# Minibinder design against a Streptomyces resolvase/invertase-type recombinase catalytic domain-containing protein

Target sequence: MFGYMRLAASDDPDENETIQRELATYATREGFELERLFIERLDARDESAFFALVDALKTADVKNVIVPSLWHFARLPGLQAAMRDHIERELGARLWVIQSTVAQLKGAVS

Starting binder, 64 residues: MSELSDKEVEELIEFLKSLLKTYDFSEEEREDIKEDIKFIKKAPKEMDKVLKRALKRLKKELNQ

The two are predicted to dock like this:
């Protein structure tokens, strides 16, 4: 299983570390190992991490991708959907999404 | 940085910049859209298919 996340522009580096642990924990719980994590650093002059993920899916025997939420692909609905379709339909990989937006209410329920 | 491979990327970037100018987004939404523009600028030529689909979807939604 490969992972993908967009590095937050926020001043909270602890959140990024927490997200990486959540991805690894979720993968292990579902019976996978998180073999590679592709991190998009939009302020860096490095290569597109999404393209590196796409290239890795074409050449590796890996058909599962995990993201923290679809917001990590893109904010714009059209771009987000195009990126998702490329992974699922063009590459034939399964996409796993951790829905972190619901977790904010768990503390109030217990 | 091929000029031929950049035309559709430039069109998408200009479209997004025009959206930021036309609509009253929140500060968070503006930052997210600016981050998407940075992503698009980093996209290699091999990502043109994905970007073409994204632009087509966005234009269709606004024209409907």
């Amino acid at each position: 299983m490969f992972g993908y996340m967009r590095l937050a522009a926020s001043d909270d580096p602890d959140e990024n570390e927490t997200i990486q642990r959540e991805l690894a924990t979720y993968a292990t719980r579902e019976g996978f190992e998180l073999e590679r994590l592709f991190i998009e650093r939009l302020d860096a002059r490095d290569e597109s991490a999404f393209f590196a993920l796409v290239d890795a899916l074409k050449t590796a025997d890996v058909k599962n991708v995990i993201v923290p939420s679809l917001w990590h692909f893109a904010r714009l609905p059209g771009l987000q959907a195009a990126m998702r379709d490329h992974i699922e339909r063009e590459l034939g990989a399964r996409l796993w999404v951790i829905q972190s937006t619901v977790a904010q209410l768990k503390g109030a329920v217990s | 940085m091929s000029e031929l491979s950049d035309k559709e990327v430039e069109e998408l970037i200009e479209f997004l910049k025009s959206l930021l100018k036309t609509y009253d987004f929140s500060e968070e939404e503006r930052e997210d859209i600016k981050e998407d523009i940075k992503f698009i600028k980093k996209a290699p030529k091999e990502m043109d298919k994905v970007l073409k689909r994204a632009l087509k979807r966005l234009k269709k939604e606004l024209n409907q």

None of these binders has been made or tested, so every structure and binding effect here is a prediction.

## Helix 2 and the target's loops

Round 1. Glu28Lys in the binder, when compared with the running best (here the starting design), produces equivalent predicted binding. Glu28, in helix 2, has no lasting contact with the target. The lysine brings a positive charge near the target's Arg75, but any repulsion appears small, perhaps because both side chains are flexible enough to turn away. The mutation is not kept.

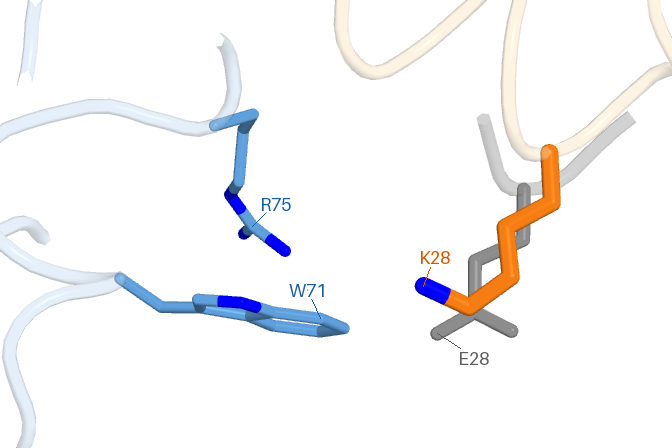
Glu28Lys with target Trp71 and Arg75; close-ups show the old side chain in gray, the new one in orange and target residues in blue. Throughout, dashed lines are the polar contacts of just the one model drawn; some don't hold up in repeat predictions, and the text doesn't count them.

Round 2. Under Ile33Gly, modelled binding to the target is worse. Ile33 only grazes the target's Leu76, and glycine has no steady contact, so little is lost directly. Glycine also makes a helix more flexible and removes nonpolar bulk, which suggests that the cost lies in weaker support for helix 2. Ile33 stays.

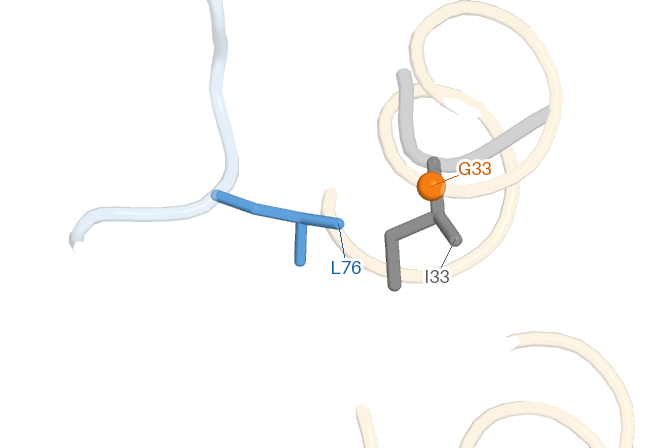
Ile33Gly with the target's Leu76.

Round 3. Predicted binding to the target, given Glu35Ile+Lys42His, drops. Both positions are in helix 2. Ile35 keeps the glutamate's contact with target Leu42 and also reaches target Arg6. The larger change is at binder position 42, where lysine forms salt bridges with the target's Glu40 and Asp46 and hydrogen bonds to the backbone of its Arg41 and Asp46. Histidine, shorter and mostly uncharged, keeps none of these, and binder Lys38 also loses its salt bridge to target Asp43. Losing the hold on this acidic patch is a plausible cause, though the two mutations are not separated. Neither is kept.

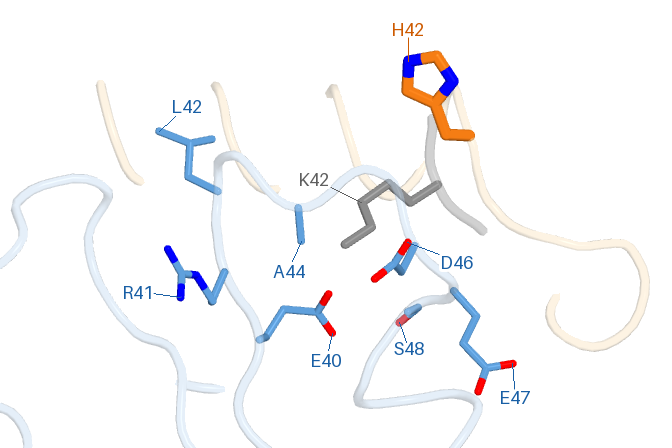
Lys42His with target Glu40, Arg41, Leu42, Ala44, Asp46, Glu47 and Ser48.

## Helix 3 and the neighboring hydrophobic surface

Round 4. Under Glu46Lys+Met47Ile, computed affinity for the target goes down. Near the start of helix 3, the binder's Glu46 rests against target Phe51, and its Met47 lies on target Phe50 and Phe51. Lys46 merely brushes target Asp55, and Ile47 has no steady partner. Methionine is long and pliable enough to follow aromatic rings, whereas isoleucine is shorter and branches near the backbone. Binder Ala43 moves onto Phe51, apparently without making up the loss. Either mutation could be responsible, and both are dropped.

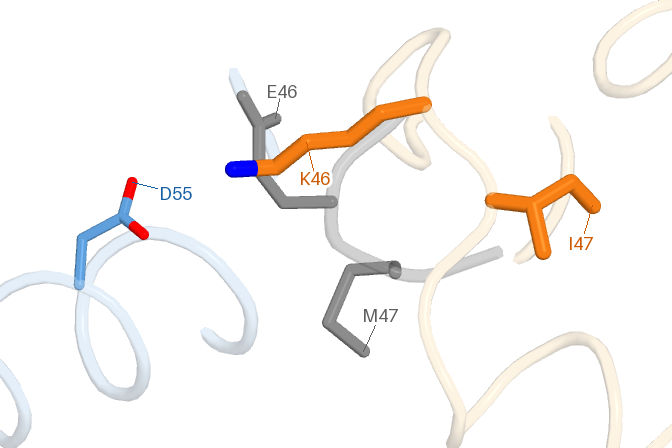
Met47Ile+Glu46Lys with target Asp55, the old binder overlaid on the new pose.

Round 5. Glu14Ala+Arg53Glu, compared with the running best, produces tighter predicted binding. Binder position 14, in helix 1, has no steady target contact with either side chain, although alanine generally favors a helix. In helix 3, Arg53 gives up a salt bridge with target Glu90, and the new glutamate lies against target Ala82. Binder Glu35 also gains a salt bridge with target Arg75. The gain cannot be assigned to one mutation, but the bridge from position 53 is evidently dispensable. Both mutations join the running best.

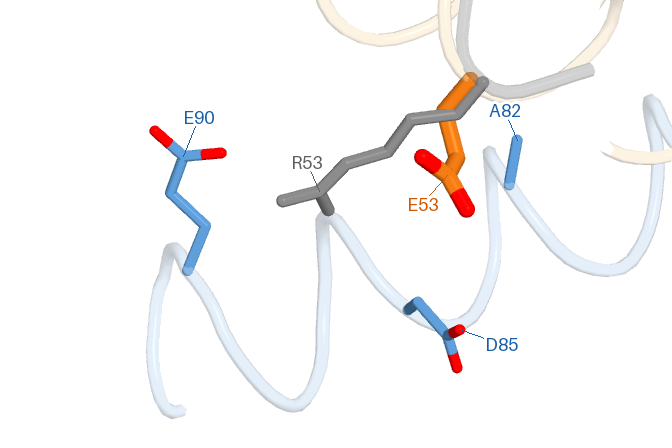
Arg53Glu with target Ala82, Asp85 and Glu90.

Round 6. Under Phe39Thr, binding is predicted to be worse. From helix 2, the binder's Phe39 fits against the target's Phe50, Leu79 and Met83, as well as its Glu40. Threonine is too small to span that surface and instead forms a hydrogen bond with target Arg6. The likely lesson is that this polar contact cannot replace an aromatic ring buried among nonpolar side chains. Phe39 remains.

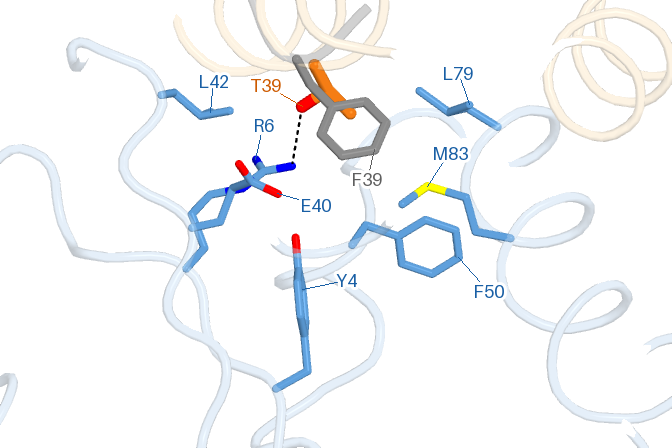
Phe39Thr with target Tyr4, Arg6, Glu40, Leu42, Phe50, Leu79 and Met83.

Round 7. Modelled binding, given Val50Met, stays level. The binder's Val50, in helix 3, sits against target Ala82, Met83 and His86. Methionine keeps these partners and extends to target Phe50. The site seems to accept a longer nonpolar side chain without rewarding it, possibly because ordering a flexible methionine offsets the extra contact. Valine is retained.

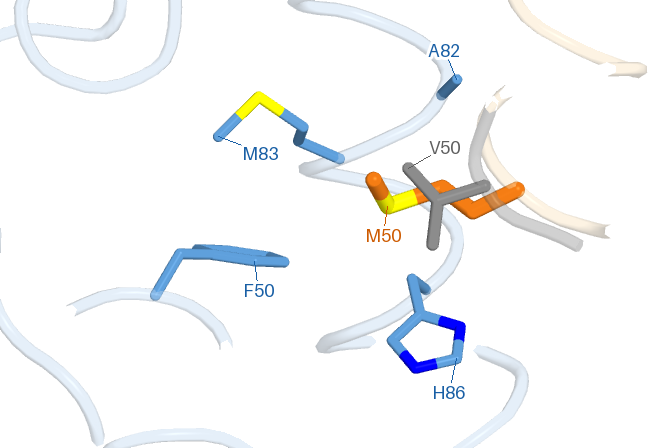
Val50Met with target Phe50, Ala82, Met83 and His86.

Round 8. Under Asp36Leu+Phe39Trp, predicted affinity goes down sharply. The binder's Asp36, in helix 2, forms a salt bridge with target Arg6, accepts hydrogen bonds from the backbone of target Arg75 and Leu76, and nestles against that loop and Leu79. Leucine can make none of the polar bonds and keeps only the Leu79 contact. Trp39 still covers target Phe50, Leu79 and Met83, trading Glu40 for Phe51. The binder shifts, and its Leu16 leaves target Leu76. Loss of the aspartate's anchoring is a likely cause, but the larger ring may contribute. Both mutations are discarded.

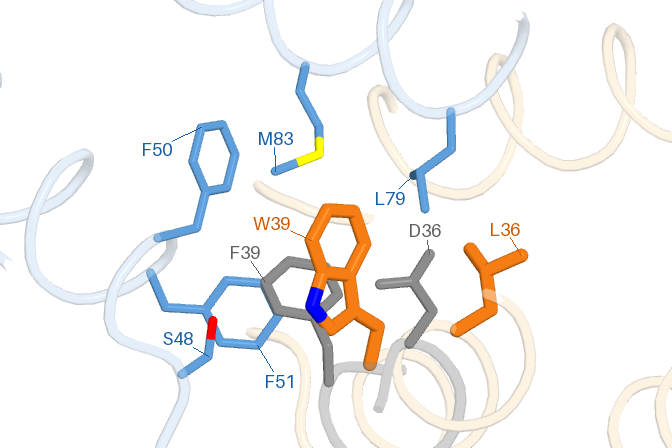
Phe39Trp+Asp36Leu with target Ser48, Phe50, Phe51, Leu79 and Met83, the old binder superimposed on the new pose.

Round 9. Lys49Pro, set against the running best, produces equivalent computed binding. In the running best, Lys49 of helix 3 forms a salt bridge with target Glu90. Proline loses it, and the bridge from binder Glu35 to target Arg75 also disappears, so both seem to add little. Proline usually disrupts helices and may be tolerated here because it falls near the start of one. Lys49 stays.

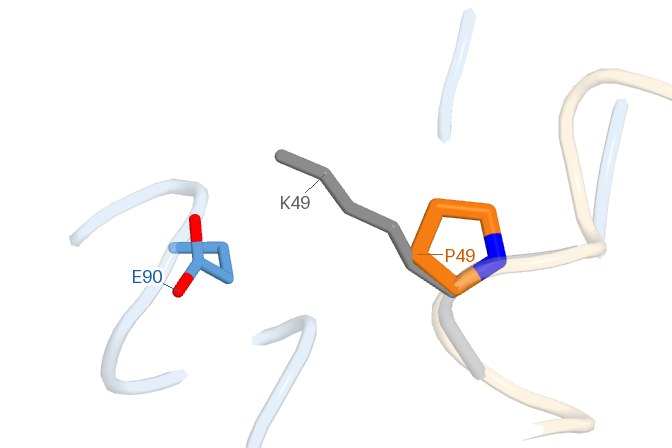
Lys49Pro with the target's Glu90.

Round 10. Under Leu62Val, predicted binding is better. Position 62 lies near the far end of the binder's helix 3, and neither side chain has a steady contact with the target. The only change at the interface is the loss of the salt bridge between binder Glu35 and target Arg75, so the contacts do not explain the gain. Val62 is carried forward.

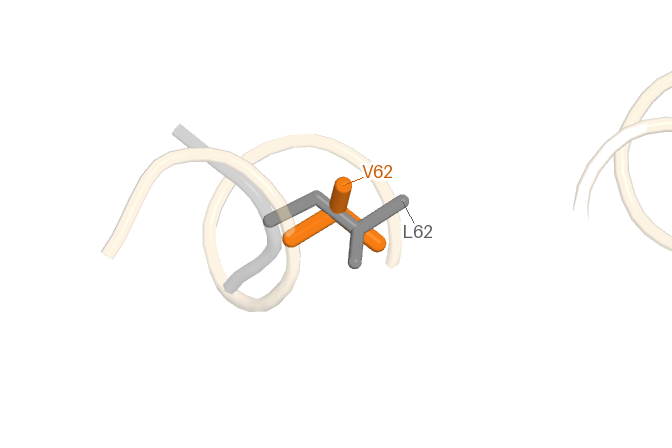
Leu62Val, with no target residue near enough to be drawn.

## Around the target's Arg6, Ser48 and Leu79

Round 11. Binding in the model, given Asp36His, drops steeply. Histidine forms a hydrogen bond to the backbone of target Phe73 and touches its Ala74 and Leu79. It lacks the aspartate's salt bridge to target Arg6 and its backbone bonds to target Arg75 and Leu76. As in round 8, the binder shifts and its Leu16 loses the target, but this time position 36 changes alone. Both results suggest that the site needs a compact, negatively charged group that can engage the arginine and the loop backbone together. Asp36 is retained.

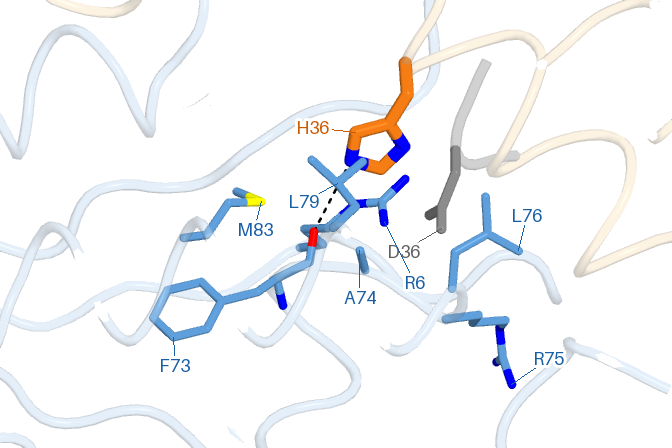
Asp36His with target Arg6, Phe73, Ala74, Arg75, Leu76, Leu79 and Met83.

Round 12. Under Ala43Gln, expected affinity for the target goes up. Ala43, in the binder's loop between helices 2 and 3, has no lasting target contact. Glutamine is long enough for its amide to form a hydrogen bond with target Ser48, and binder Met47 gains a contact with target Val54. The benefit probably comes from adding a polar bond at the rim while the existing interface stays in place. Gln43 joins the running best.

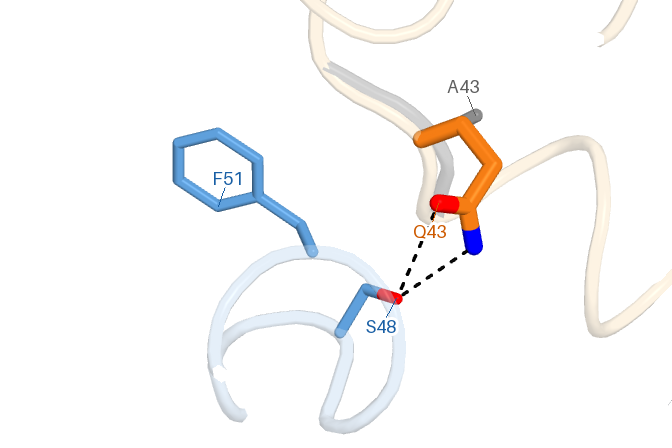
Ala43Gln with target Ser48 and Phe51.

Round 13. Leu51Phe, when compared with the running best, produces much looser predicted binding. The binder's Leu51, in helix 3, makes only light contact with target Leu79. Phenylalanine presses more fully against it, and binder Phe39 gains a contact with target Leu42, so lost contacts cannot account for the result. The rigid ring may fit poorly among the binder's own helices and distort the face they present. Leu51 stays.

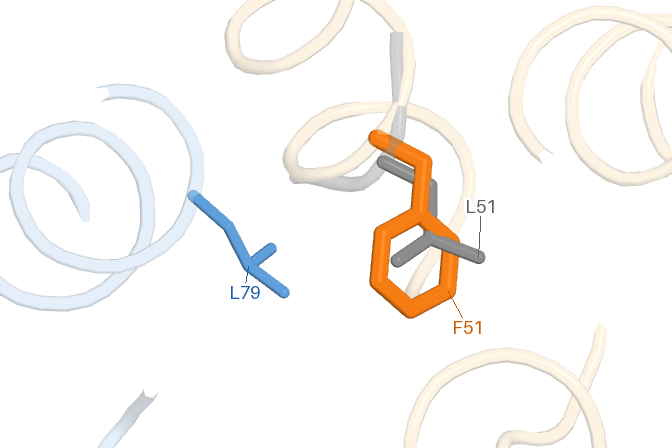
Leu51Phe with the target's Leu79.

Round 14. Under Glu46Ser+Leu51Tyr, computed binding is far worse. At binder position 46, the short serine keeps just a trace of the glutamate's contact with target Phe51. The binder's Tyr51 has no steady target contact, and its Glu53 ends up near the like charge of target Asp85. Either mutation could contribute. Still, the two aromatic replacements for Leu51 fare similarly whether or not they reach target Leu79, which fits a problem with bulk inside the binder. Neither mutation is kept.

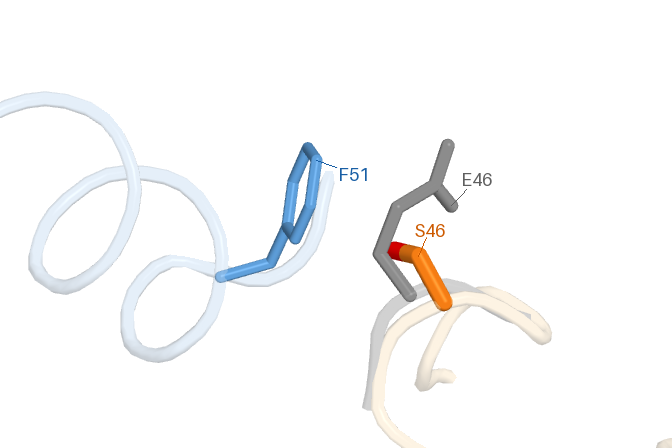
Glu46Ser with the target's Phe51.

Round 15. Predicted binding, given Glu28Lys on the current running best, stays level. Binder Glu28 now just grazes target Arg75, and lysine again places a like charge nearby. The agreement with round 1 suggests that charge matters little at this edge of helix 2. Glu28 remains.

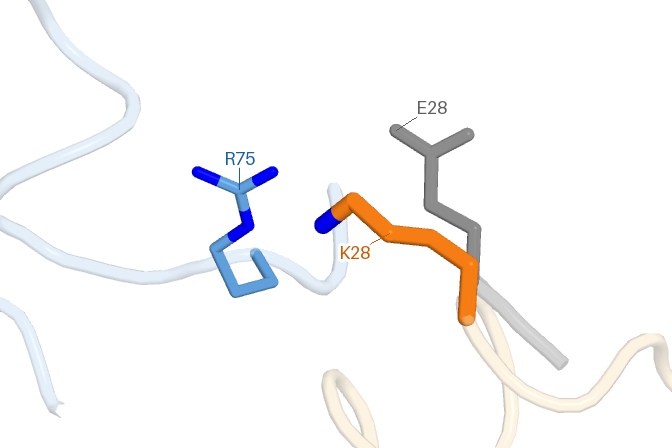
Glu28Lys with the target's Arg75.

Round 16. Under Ile40Tyr, modelled affinity goes down sharply. The binder's Ile40, in helix 2, sits against target Leu79. With tyrosine, the prediction settles on no reliable arrangement of the complex, so no new contacts can be described. A large ring with a polar hydroxyl may simply not fit this nonpolar space. Ile40 is retained.

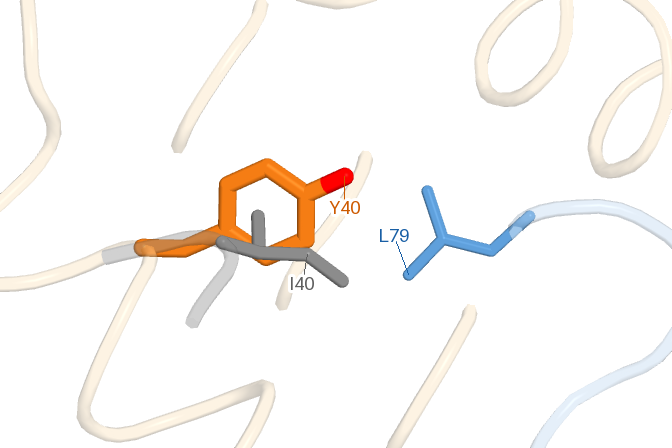
Ile40Tyr with target Leu79, the variant overlaid on the earlier design's pose.

## The resulting interface

The best design overall is the one from round 12, carrying Glu14Ala+Ala43Gln+Arg53Glu+Leu62Val. It is predicted to bind far better than the starting design, and its interface is modelled with confidence.

Sequence of this design: MSELSDKEVEELIAFLKSLLKTYDFSEEEREDIKEDIKFIKKQPKEMDKVLKEALKRLKKEVNQ

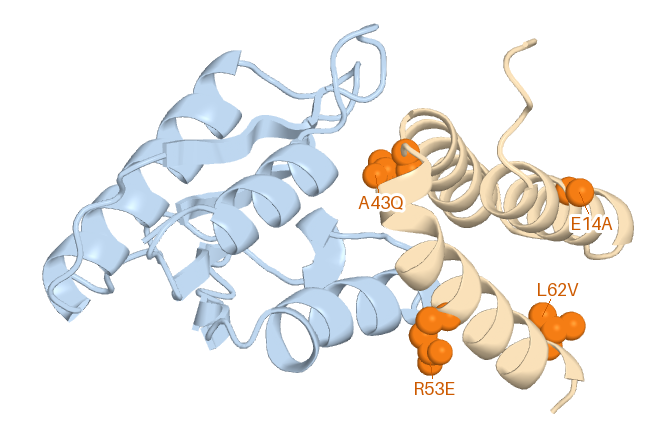
The whole complex, with the target in pale blue, the binder in pale orange and the side chains that differ from the start as orange spheres.

The predictions favor a binder that covers the target's Phe50, Phe51, Leu79 and Met83 with well-fitted nonpolar side chains. Binder Phe39 supplies the central ring, Ile40 meets target Leu79, and position 50 accepts valine or methionine. Met47 and the neighboring Glu46 cover target Phe51, although their contributions are not separated.

Around that patch, the models favor precisely placed polar groups. The clearest is binder Asp36, which joins target Arg6 to the backbone of target Arg75 and Leu76. A long, positive side chain at binder position 42 appears to suit target Glu40 and Asp46, with evidence only from a paired mutation, and glutamine at binder position 43 adds a useful hydrogen bond to target Ser48. Charge at binder position 28 and the individual salt bridges to target Glu90 seem to matter little. Binder Ala14, Glu53 and Val62 come with predicted gains whose cause is unclear.

The predictions argue against replacing Asp36, shrinking Phe39, putting glycine at binder position 33, or introducing aromatic rings at binder positions 40 and 51, even where a ring adds contact with the target.